User: How can an antibody grip a surface where greasy side chains lie among both acidic and basic ones? The target is large ribosomal subunit protein bL31B from Dichelobacter nodosus, and the binder is an antibody Fv.

Target: MKKDIHPAYRPVVFYDASAEFKILTRSTVETKETIQWEDGNEYPLVRIDVSSKSHPFYTGKQNIVDTAGRVDRFRRKYGKKN

Starting binder: VH: QVQLQESGPGLVKPSETLSLTCTVSGFPISDASVHWVRQAPGKGLEWLGVILGKLPAEYNTPFTSRLTISVDTSKNQFSLKLSSVTAADTAVYYCARSEEQAFDHWGQGTLVTVSS VL: EIVLTQSPDFQSVTPKEKVTITCRASQSVSNYLHWYQQKPDQSPKLLIKHASESASGIPSRFSGSGSGTDFTLTINSLEAEDAATYYCQQSDKLPFTFGQGTKLEIK

Modelled complex:
């Protein structure tokens, strides 16, 4: 992240094929991939593994959600259940 | 009523591209998770890959350079292309829908023979 | 890659007997372990999902148990139509993998 630049908070597609999980939600997470979503618009794409607790999404090594300050809320809501 | 049906040529020459389609009905294709699985004669099941709606496909490691899985929502079809085939690719090819990560509906399968 | 090892590879069984098939995963798959039945010249059929949940329309003589790495499929009173090959499959992590299969024949 460059000095003096606030990370963009924008719609991002999160995708995990093994969990049959896809969601469009706001995030500052960095990615170079993009995808055309069901609404015809193009968004950044992040591939995740919701079953892995070591994934950066779950360890907090990337800022994923900050409008409500609730990275843990996203992980609890959309993680696989046992 | 959920249905899947595989179609395509039953005979493919070595080094050519195997091309199959899976025609589906009875479920929303934009939310569909469709897998391809194959079974060589007398052998077990081998998972090839998955596509969820129009999102990028995921492939089993040995196939990442040769396999393409795609979807055409206007035709209710999923496609499989496997390039540079050899006799080792002779198998029955299945498409299957996944619900809650289990394959709850399968096509009938189509045998593809790779032979000169 | 998660390797699933089934036991036994083959079993010849008398009708009405109880049959137990095991599946061992090389690492934990939680409860994301499913069982399929495949009769000769047919597509696989889902029997049990998430280790222990019966799929729709499956006879009550089929049951599943286990979690983590050790899983069991049980047929409590074998019927002649149960002659088939049985596969376990994990969906915890890509690539999805199948066990090598267990073939049941009727004596």
């Amino acid at each position: 992240m460059k000095k003096d630049i606030h990370p963009a908070y924008r719609p991002v597609v999160f995708y995990d094929a093994s969990a049959e999980f896809k969601i469009l939600t706001r995030s500052t997470v960095e990615t170079k991939e993009t995808i055309q979503w069901e609404d015809g618009n193009e968004y950044p794409l992040v591939r995740i593994d919701v079953s892995s607790k070591s994934h950066p999404f779950y360890t907090g090594k990337q800022n994923i959600v900050d409008t409500a300050g609730r990275v843990d809320r996203f992980r609890r809501k959309y993680g696989k259940k046992n | 009523q959920v249905q899947l049906q595989e179609s395509g040529p039953g005979l493919v020459k070595p080094s050519e591209t195997l091309s199959l389609t899976c025609t589906v009905s009875g479920f929303p294709i934009s939310d569909a998770s469709v897998h391809w699985v194959r079974q060589a004669p007398g052998k077990g099941l081998e998972w090839l890959g998955v596509i969820l709606g129009k999102l990028p496909a995921e492939y089993n490691t040995p196939f990442t350079s040769r396999l393409t899985i795609s979807v055409d929502t206007s035709k209710n079809q999923f496609s499989l292309k496997l390039s540079s085939v050899t006799a080792a690719d002779t198998a029955v090819y299945y498409c299957a829908r996944s619900e809650e990560q289990a394959f709850d509906h399968w096509g009938q399968g189509t045998l593809v023979t790779v032979s000169s | 890659e998660i390797v699933l090892t089934q036991s036994p590879d083959f079993q010849s069984v008398t009708p009405k007997e109880k049959v137990t098939i095991t599946c061992r995963a090389s690492q934990s798959v939680s409860n994301y372990l499913h069982w399929y039945q495949q009769k000769p010249d047919q597509s696989p059929k889902l029997l049990i999902k998430h280790a222990s949940e019966s799929a729709s329309g499956i006879p009550s003589r089929f049951s599943g148990s286990g979690s983590g790495t050790d899983f069991t499929l049980t047929i409590n009173s074998l019927e002649a139509e149960d002659a088939a090959t049985y596969y376990c499959q994990q969906s915890d992590k890509l690539p999805f993998t199948f066990g090598q299969g267990t073939k049941l024949e009727i004596k």

Expert: It has to cover nonpolar surface while finding partners for the charges it shields from water. Initially, heavy-chain Leu52, Leu55 and Pro56 in CDR-H2 gather around target Tyr15. Heavy-chain Asp31 and Glu58 pair with target Lys22 and Arg47, respectively, while CDR-H3 hydrogen-bonds to target Glu20. Numbering runs sequentially along each chain. All structures and binding effects here are computed, not measured.

User: How would binding shift with heavy-chain p.Leu52Phe + heavy-chain p.Glu100Gly + light-chain p.Tyr32His?

Expert: Predicted binding would hardly shift, so the starting design remains the baseline. Heavy-chain Phe52 trades target Tyr15 for Ala17 and Phe21, and light-chain His32 bonds to the target's Tyr78 backbone. The pose moves and heavy-chain Pro56 loses contacts, perhaps cancelling those gains.

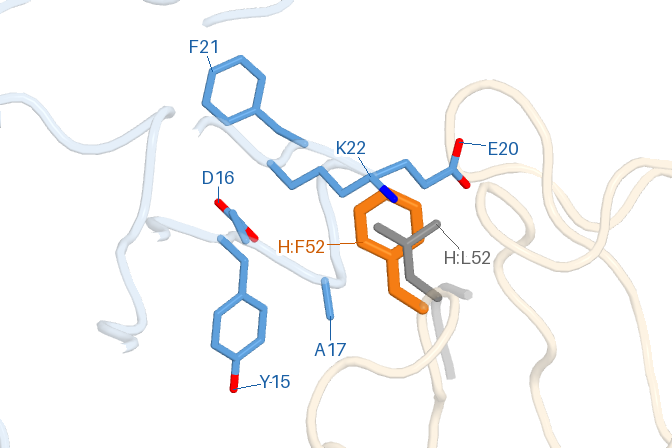
Heavy-chain p.Leu52Phe is shown with the old side chain gray, the new one orange, and target residues including Tyr15, Glu20 and Phe21 blue. Here and below, any dashes link polar atoms that lie close in one sampled model; a bond that most other predictions lack is treated as absent in the text.

User: Would the light-chain p.Ser30Asn mutant bind more weakly than the baseline, or more strongly?

Expert: Far more weakly, by prediction, and it is dropped. Light-chain Ser30 has no stable target contact and the mutant cannot be placed reliably, so contacts do not explain the loss.

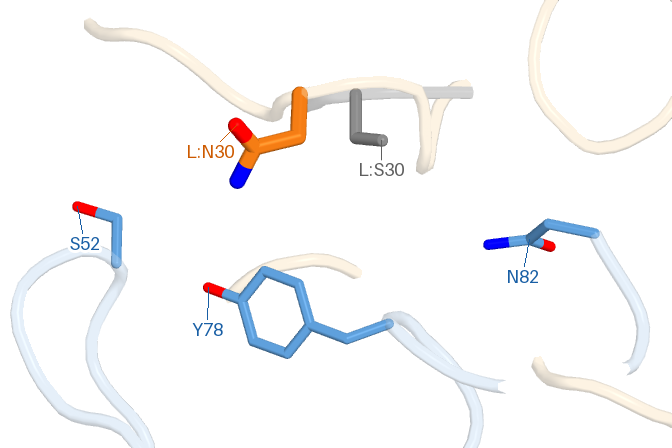
Light-chain p.Ser30Asn appears with target Ser52, Tyr78 and Asn82.

User: In which direction does heavy-chain p.Gln101Arg + light-chain p.Asp92Leu + light-chain p.Phe96Arg push binding?

Expert: Sharply upward in the predictions, making this the baseline. Where light-chain Phe96 simply rested on target Ser18, arginine bonds to that residue's backbone and forms a salt bridge with target Glu20. Heavy-chain Ser33 and His35 also gain hydrogen bonds to that glutamate, while heavy-chain positions 100 and 101 lose theirs. Light-chain position 92 stays peripheral. A positive partner for the acid plausibly helps, though no swap is isolated.

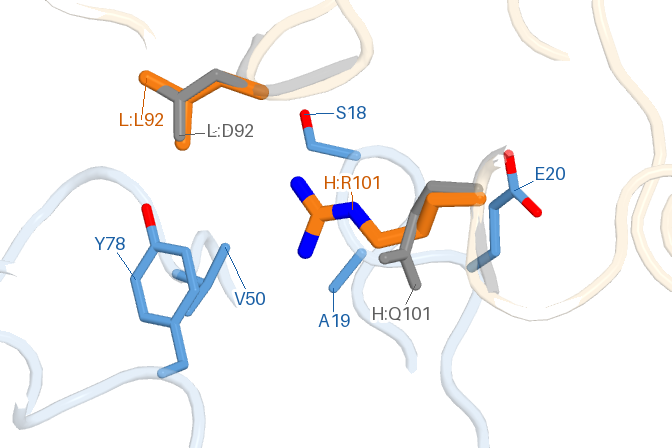
Heavy-chain p.Gln101Arg + light-chain p.Asp92Leu appears with target Ser18, Ala19 and Glu20, the old binder overlaid on the new pose.

User: How does heavy-chain p.Ser30Val look for binding?

Expert: Unremarkable, with computed binding unchanged, so serine stays. Both residues touch target Glu38 and bond to target Lys22 through their backbone, which needs no particular side chain.

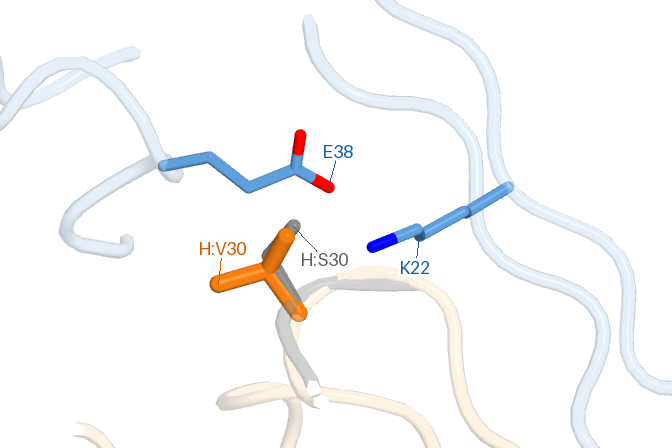
Heavy-chain p.Ser30Val is drawn with target Lys22 and Glu38.

User: Does heavy-chain p.Ser98His reduce affinity?

Expert: Yes, predicted affinity falls, and the baseline holds. Histidine keeps serine's hydrogen bond to target Glu20 and also presses against it, while heavy-chain Pro56 loses target Arg47. The larger ring may crowd the glutamate's surroundings.

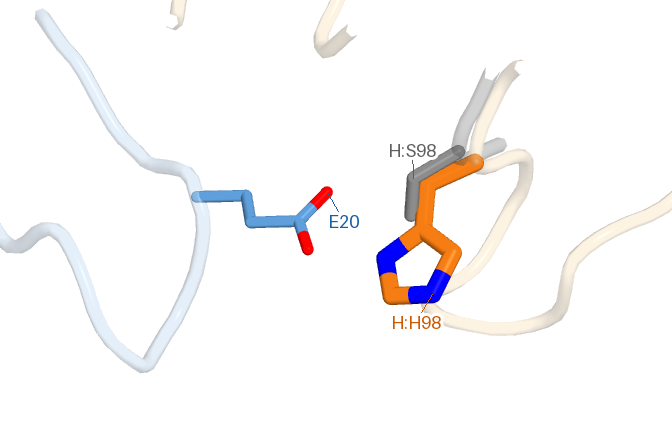
Heavy-chain p.Ser98His is shown with target Glu20.

User: How would binding shift with heavy-chain p.Asp31Tyr + heavy-chain p.Leu55Val + light-chain p.Leu94His?

Expert: It is expected to weaken greatly, so none is kept. In the baseline, heavy-chain Asp31 pairs with target Lys22, heavy-chain Leu55 covers target Tyr15, Lys22 and Ile35, and light-chain Leu94 meets target Ala17 and Ser18. Lost charge or packing could matter, but no dependable pose emerges to show it.

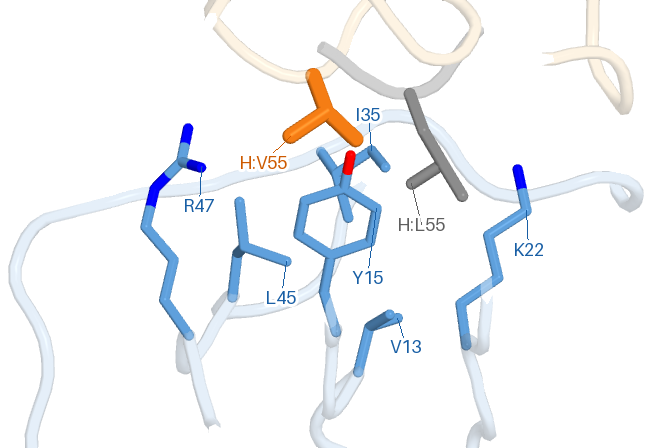
Heavy-chain p.Leu55Val appears with target Tyr15, Lys22 and Ile35.

User: Would heavy-chain p.Leu55Asn + heavy-chain p.Arg101Asn + light-chain p.Leu92Tyr make binding weaker or stronger?

Expert: Much weaker, as modelled, and the mutant is set aside. Heavy-chain Asn55 still meets target Tyr15 and Ile35, but target Lys22 loses both this contact and its bridge to heavy-chain Asp31. Heavy-chain Asn101 only grazes target Ala19, while light-chain Tyr92 gains a backbone bond to target Tyr78. A polar amide on greasy surface is one possible cause.

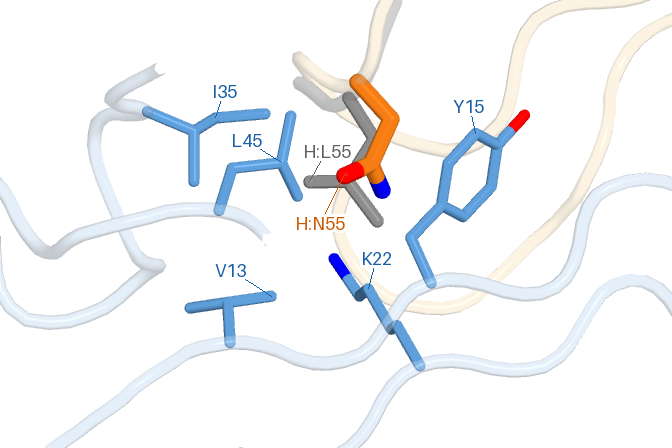
Heavy-chain p.Leu55Asn is drawn with target Tyr15, Lys22 and Ile35.

User: Which way does heavy-chain p.Leu52Phe + heavy-chain p.Glu58Asp + light-chain p.Tyr32His push binding?

Expert: Nowhere much in the predictions, so the baseline stands. Heavy-chain Phe52 keeps leucine's partners, and heavy-chain Asp58 loses target Ala17 but still pairs with Arg47. Light-chain His32 lets go of target Tyr78. Conserving the chemistry in CDR-H2 may be enough.

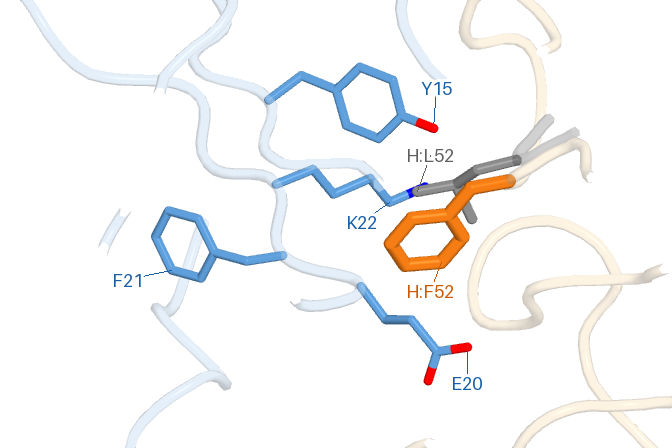
Heavy-chain p.Leu52Phe appears with target Tyr15, Glu20, Phe21 and Lys22.

User: How does heavy-chain p.Ser33Leu + heavy-chain p.Arg101Ser + light-chain p.Arg96Asn look for binding?

Expert: Very poor; computed binding deteriorates steeply, and the swaps are discarded. They remove the heavy-chain Ser33 hydroxyl and light-chain Arg96 charge that engage target Glu20, plus the arginine lying against target Ala19. Stranding the acid may be costly, although the mutant's pose is too uncertain to tell.

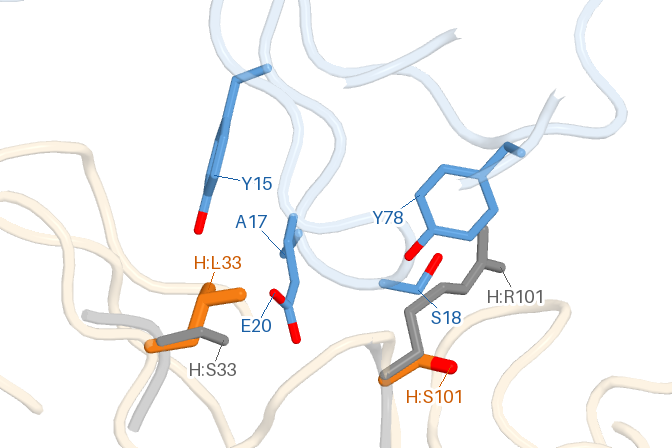
Heavy-chain p.Arg101Ser + heavy-chain p.Ser33Leu appears with target Ser18 and Glu20, the old binder superimposed on the new pose.

User: Does heavy-chain p.Leu55Met reduce affinity?

Expert: No, predicted affinity rises slightly, and this becomes the baseline. Methionine retains leucine's contacts with target Tyr15, Lys22 and Ile35 and adds Val13 and Trp37. Its longer, flexible, nonpolar side chain probably fits further across these strands.

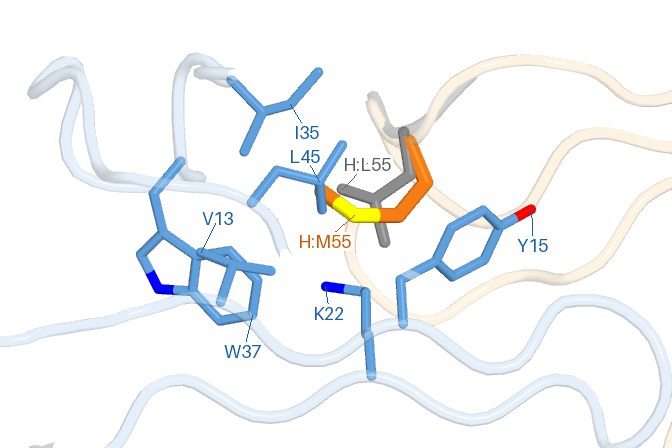
Heavy-chain p.Leu55Met is shown with target Val13, Tyr15, Ile35 and Trp37.

User: How would binding shift with heavy-chain p.Leu52Glu + heavy-chain p.Gly53His + heavy-chain p.Met55Ile?

Expert: It is predicted to weaken severely, leaving the baseline in place. Heavy-chain Glu52 exchanges broad packing for a salt bridge to target Lys22, which loses its links to heavy-chain Ser30 and Asp31. Heavy-chain Ile55 reaches only target Tyr15 and Ile35, and heavy-chain His53 finds no lasting partner. The new charge pair apparently cannot repay the lost packing.

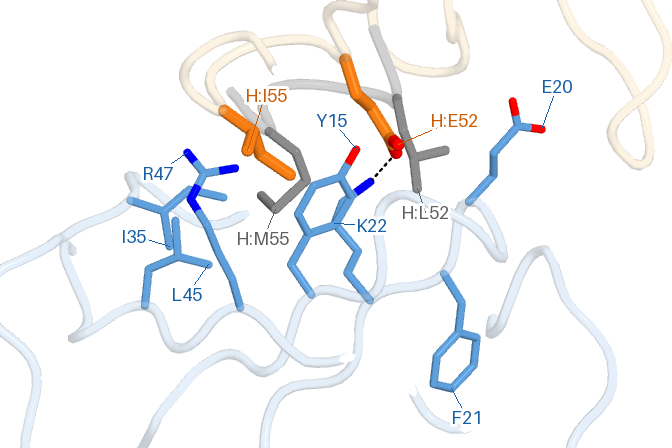
Heavy-chain p.Met55Ile + heavy-chain p.Leu52Glu is drawn with target Tyr15, Lys22 and Ile35.

User: Would heavy-chain p.Glu58Asp + heavy-chain p.Arg101Asn + light-chain p.Tyr32His make binding weaker or stronger?

Expert: Probably neither; modelled binding is roughly equal, and nothing carries forward. Heavy-chain Asp58 trades target Ala17 and Arg47 for a hydrogen bond to Tyr15, heavy-chain Asn101 loosens from target Ser18 and Ala19, and light-chain His32 meets target Ala68. Heavy-chain Arg101 therefore seems dispensable, at least in this combination.

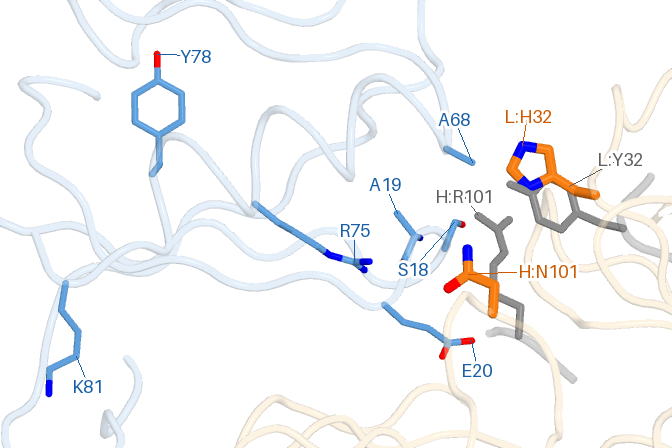
Heavy-chain p.Arg101Asn + light-chain p.Tyr32His appears with target Ser18, Ala19 and Ala68.

User: In which direction does heavy-chain p.Ser30Leu + heavy-chain p.Pro56Ala + light-chain p.Lys93His push binding?

Expert: Downward, by prediction, so it is dropped. Heavy-chain Ala56 keeps the backbone bond to target Tyr15 but loses proline's packing against target Tyr15, Ile35, Leu45 and Arg47. Heavy-chain Leu30 adds target Glu38 and light-chain position 93 stays marginal, so the missing ring is the likeliest cause, though not tested alone.

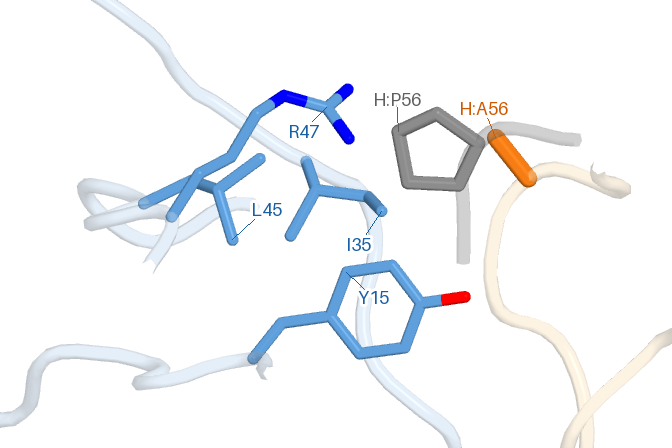
Heavy-chain p.Pro56Ala is shown with target Tyr15, Ile35, Leu45 and Arg47.

User: How does heavy-chain p.Ser30Leu + heavy-chain p.Lys54Leu + heavy-chain p.Glu100Gly look for binding?

Expert: Promising: computed binding improves, and all three enter the baseline. Both leucines settle against target Glu38, where the old residues made little or no contact. Heavy-chain position 100 has no steady partner before or after. Extra packing may help, but the contributions cannot be separated.

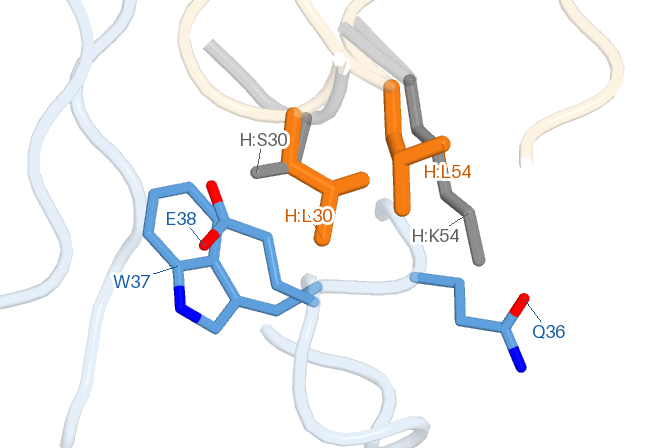
Heavy-chain p.Lys54Leu + heavy-chain p.Ser30Leu appears with target Gln36, Trp37 and Glu38.

User: Does heavy-chain p.Ile29Val + heavy-chain p.Gly100Glu + light-chain p.Ser54Leu reduce affinity?

Expert: No, predicted affinity seems steady, and the baseline stays. Restored heavy-chain Glu100 touches target Lys77, the other swapped positions remain uninvolved, and heavy-chain Leu54 slips off target Glu38. The glycine thus looks unnecessary for the preceding gain.

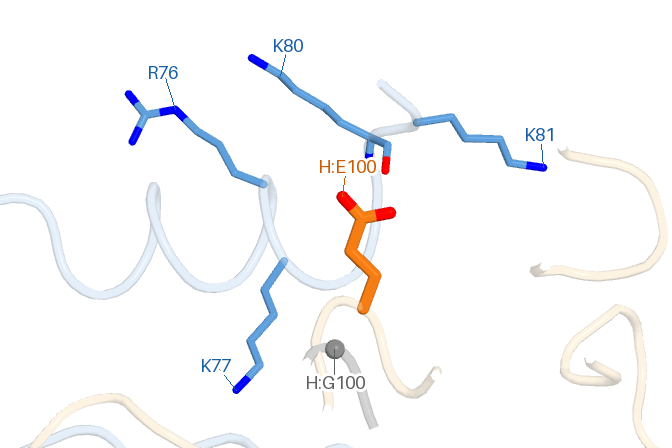
Heavy-chain p.Gly100Glu is drawn with target Arg76, Lys77, Lys80 and Lys81.

User: How would binding shift with heavy-chain p.Leu54Lys?

Expert: It is not expected to shift, so leucine remains. Lysine gives up target Glu38 and merely brushes Ile35, suggesting that this leucine's packing contributes little by itself.

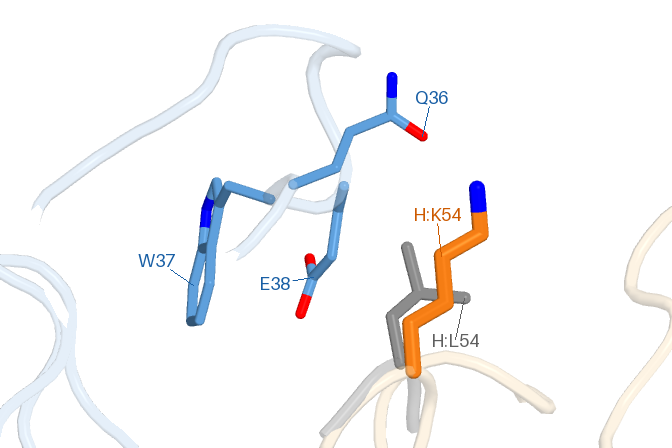
Heavy-chain p.Leu54Lys is shown with target Gln36, Trp37 and Glu38.

User: Would heavy-chain p.Leu30Asn + heavy-chain p.Met55Leu + light-chain p.Arg96Trp make binding weaker or stronger?

Expert: Weaker, as modelled, and none is adopted. Light-chain Trp96 still engages target Ser18 but cannot form the salt bridge to target Glu20, which also loses its bonds to heavy-chain Ser33 and His35. Heavy-chain Leu55 loses target Val13, while heavy-chain Asn30 preserves its predecessor's contacts. The disrupted glutamate network plausibly matters most, since leucine and methionine differed only slightly before.

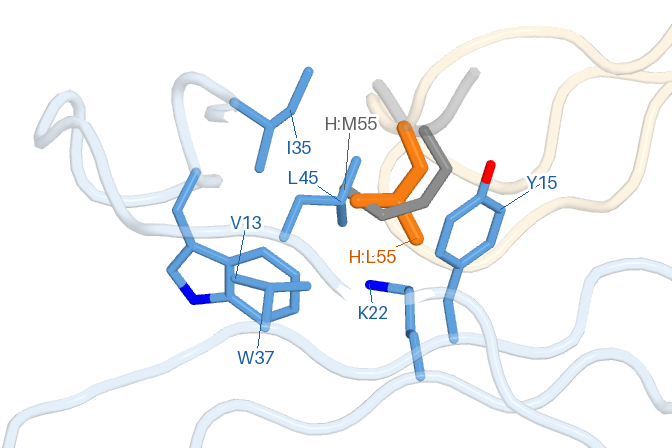
Heavy-chain p.Met55Leu appears with target Val13, Tyr15, Ile35 and Trp37.

User: Which way does heavy-chain p.Leu30Arg push binding?

Expert: Nowhere; predicted binding stays put, as does the baseline. Arginine, like leucine, lies against target Glu38 and bonds through its backbone to target Lys22. Its charge yields no salt bridge, and the position appears permissive.

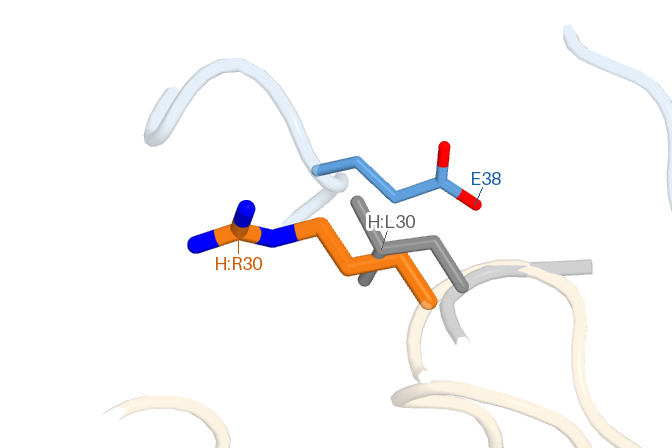
Heavy-chain p.Leu30Arg is drawn with target Glu38.

User: How does heavy-chain p.Met55Glu look for binding?

Expert: Very poor; computed binding drops sharply, so methionine stays. Glutamate keeps target Tyr15 and Lys22 but loses Val13, Ile35 and Trp37, and the bridge from heavy-chain Asp31 to target Lys22 breaks. This lone swap suggests that the greasy patch cannot compensate a carboxylate for shedding its water.

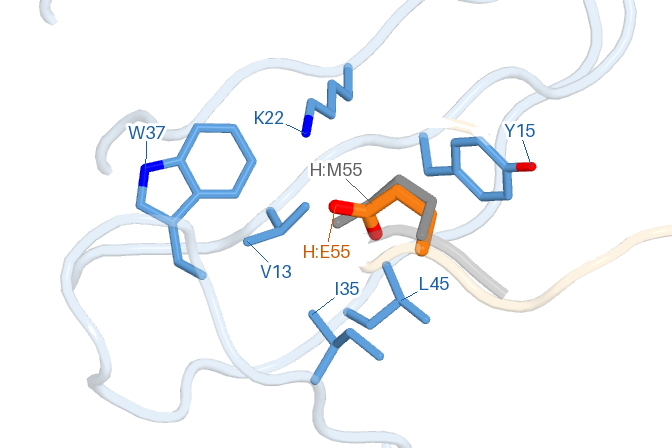
Heavy-chain p.Met55Glu is shown with target Val13, Tyr15, Lys22, Ile35 and Trp37.

User: Which design comes out best, and what does this target want from a binder?

Expert: The best carries heavy-chain p.Ser30Leu + p.Lys54Leu + p.Leu55Met + p.Glu100Gly + p.Gln101Arg and light-chain p.Asp92Leu + p.Phe96Arg. It is predicted to bind far better than the start.

Its sequence: VH: QVQLQESGPGLVKPSETLSLTCTVSGFPILDASVHWVRQAPGKGLEWLGVILGLMPAEYNTPFTSRLTISVDTSKNQFSLKLSSVTAADTAVYYCARSEGRAFDHWGQGTLVTVSS VL: EIVLTQSPDFQSVTPKEKVTITCRASQSVSNYLHWYQQKPDQSPKLLIKHASESASGIPSRFSGSGSGTDFTLTINSLEAEDAATYYCQQSLKLPRTFGQGTKLEIK

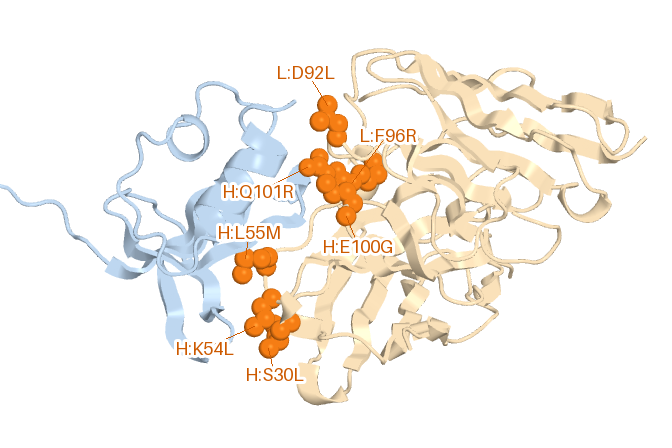
The whole final complex shows the target in pale blue and the binder in pale orange, with side chains that differ from the start as orange spheres.

The predictions favor nonpolar cover for the target's strands around Tyr15 and Ile35. The clearest evidence is at heavy-chain position 55, where methionine edges out leucine. Combined swaps also point to proline at heavy-chain 56 and leucine or phenylalanine at heavy-chain 52.

Beside that patch, they favor a polar setting for target Glu20, apparently supplied by positive light-chain Arg96 and hydrogen-bonding heavy-chain Ser33, His35 and Ser98. Acids at heavy-chain 31 and 58 complement target Lys22 and Arg47, although each bridge disappears in some mutant without a predicted penalty. Heavy-chain positions 30, 54, 100 and 101 look more forgiving.

They argue against an acid at heavy-chain 55, histidine at heavy-chain 98 and, for unexplained reasons, asparagine at light-chain 30. More tentatively, they disfavor shrinking CDR-H2's packing side chains at 52, 55 and 56, making them polar, or depriving target Glu20 of its positive partner.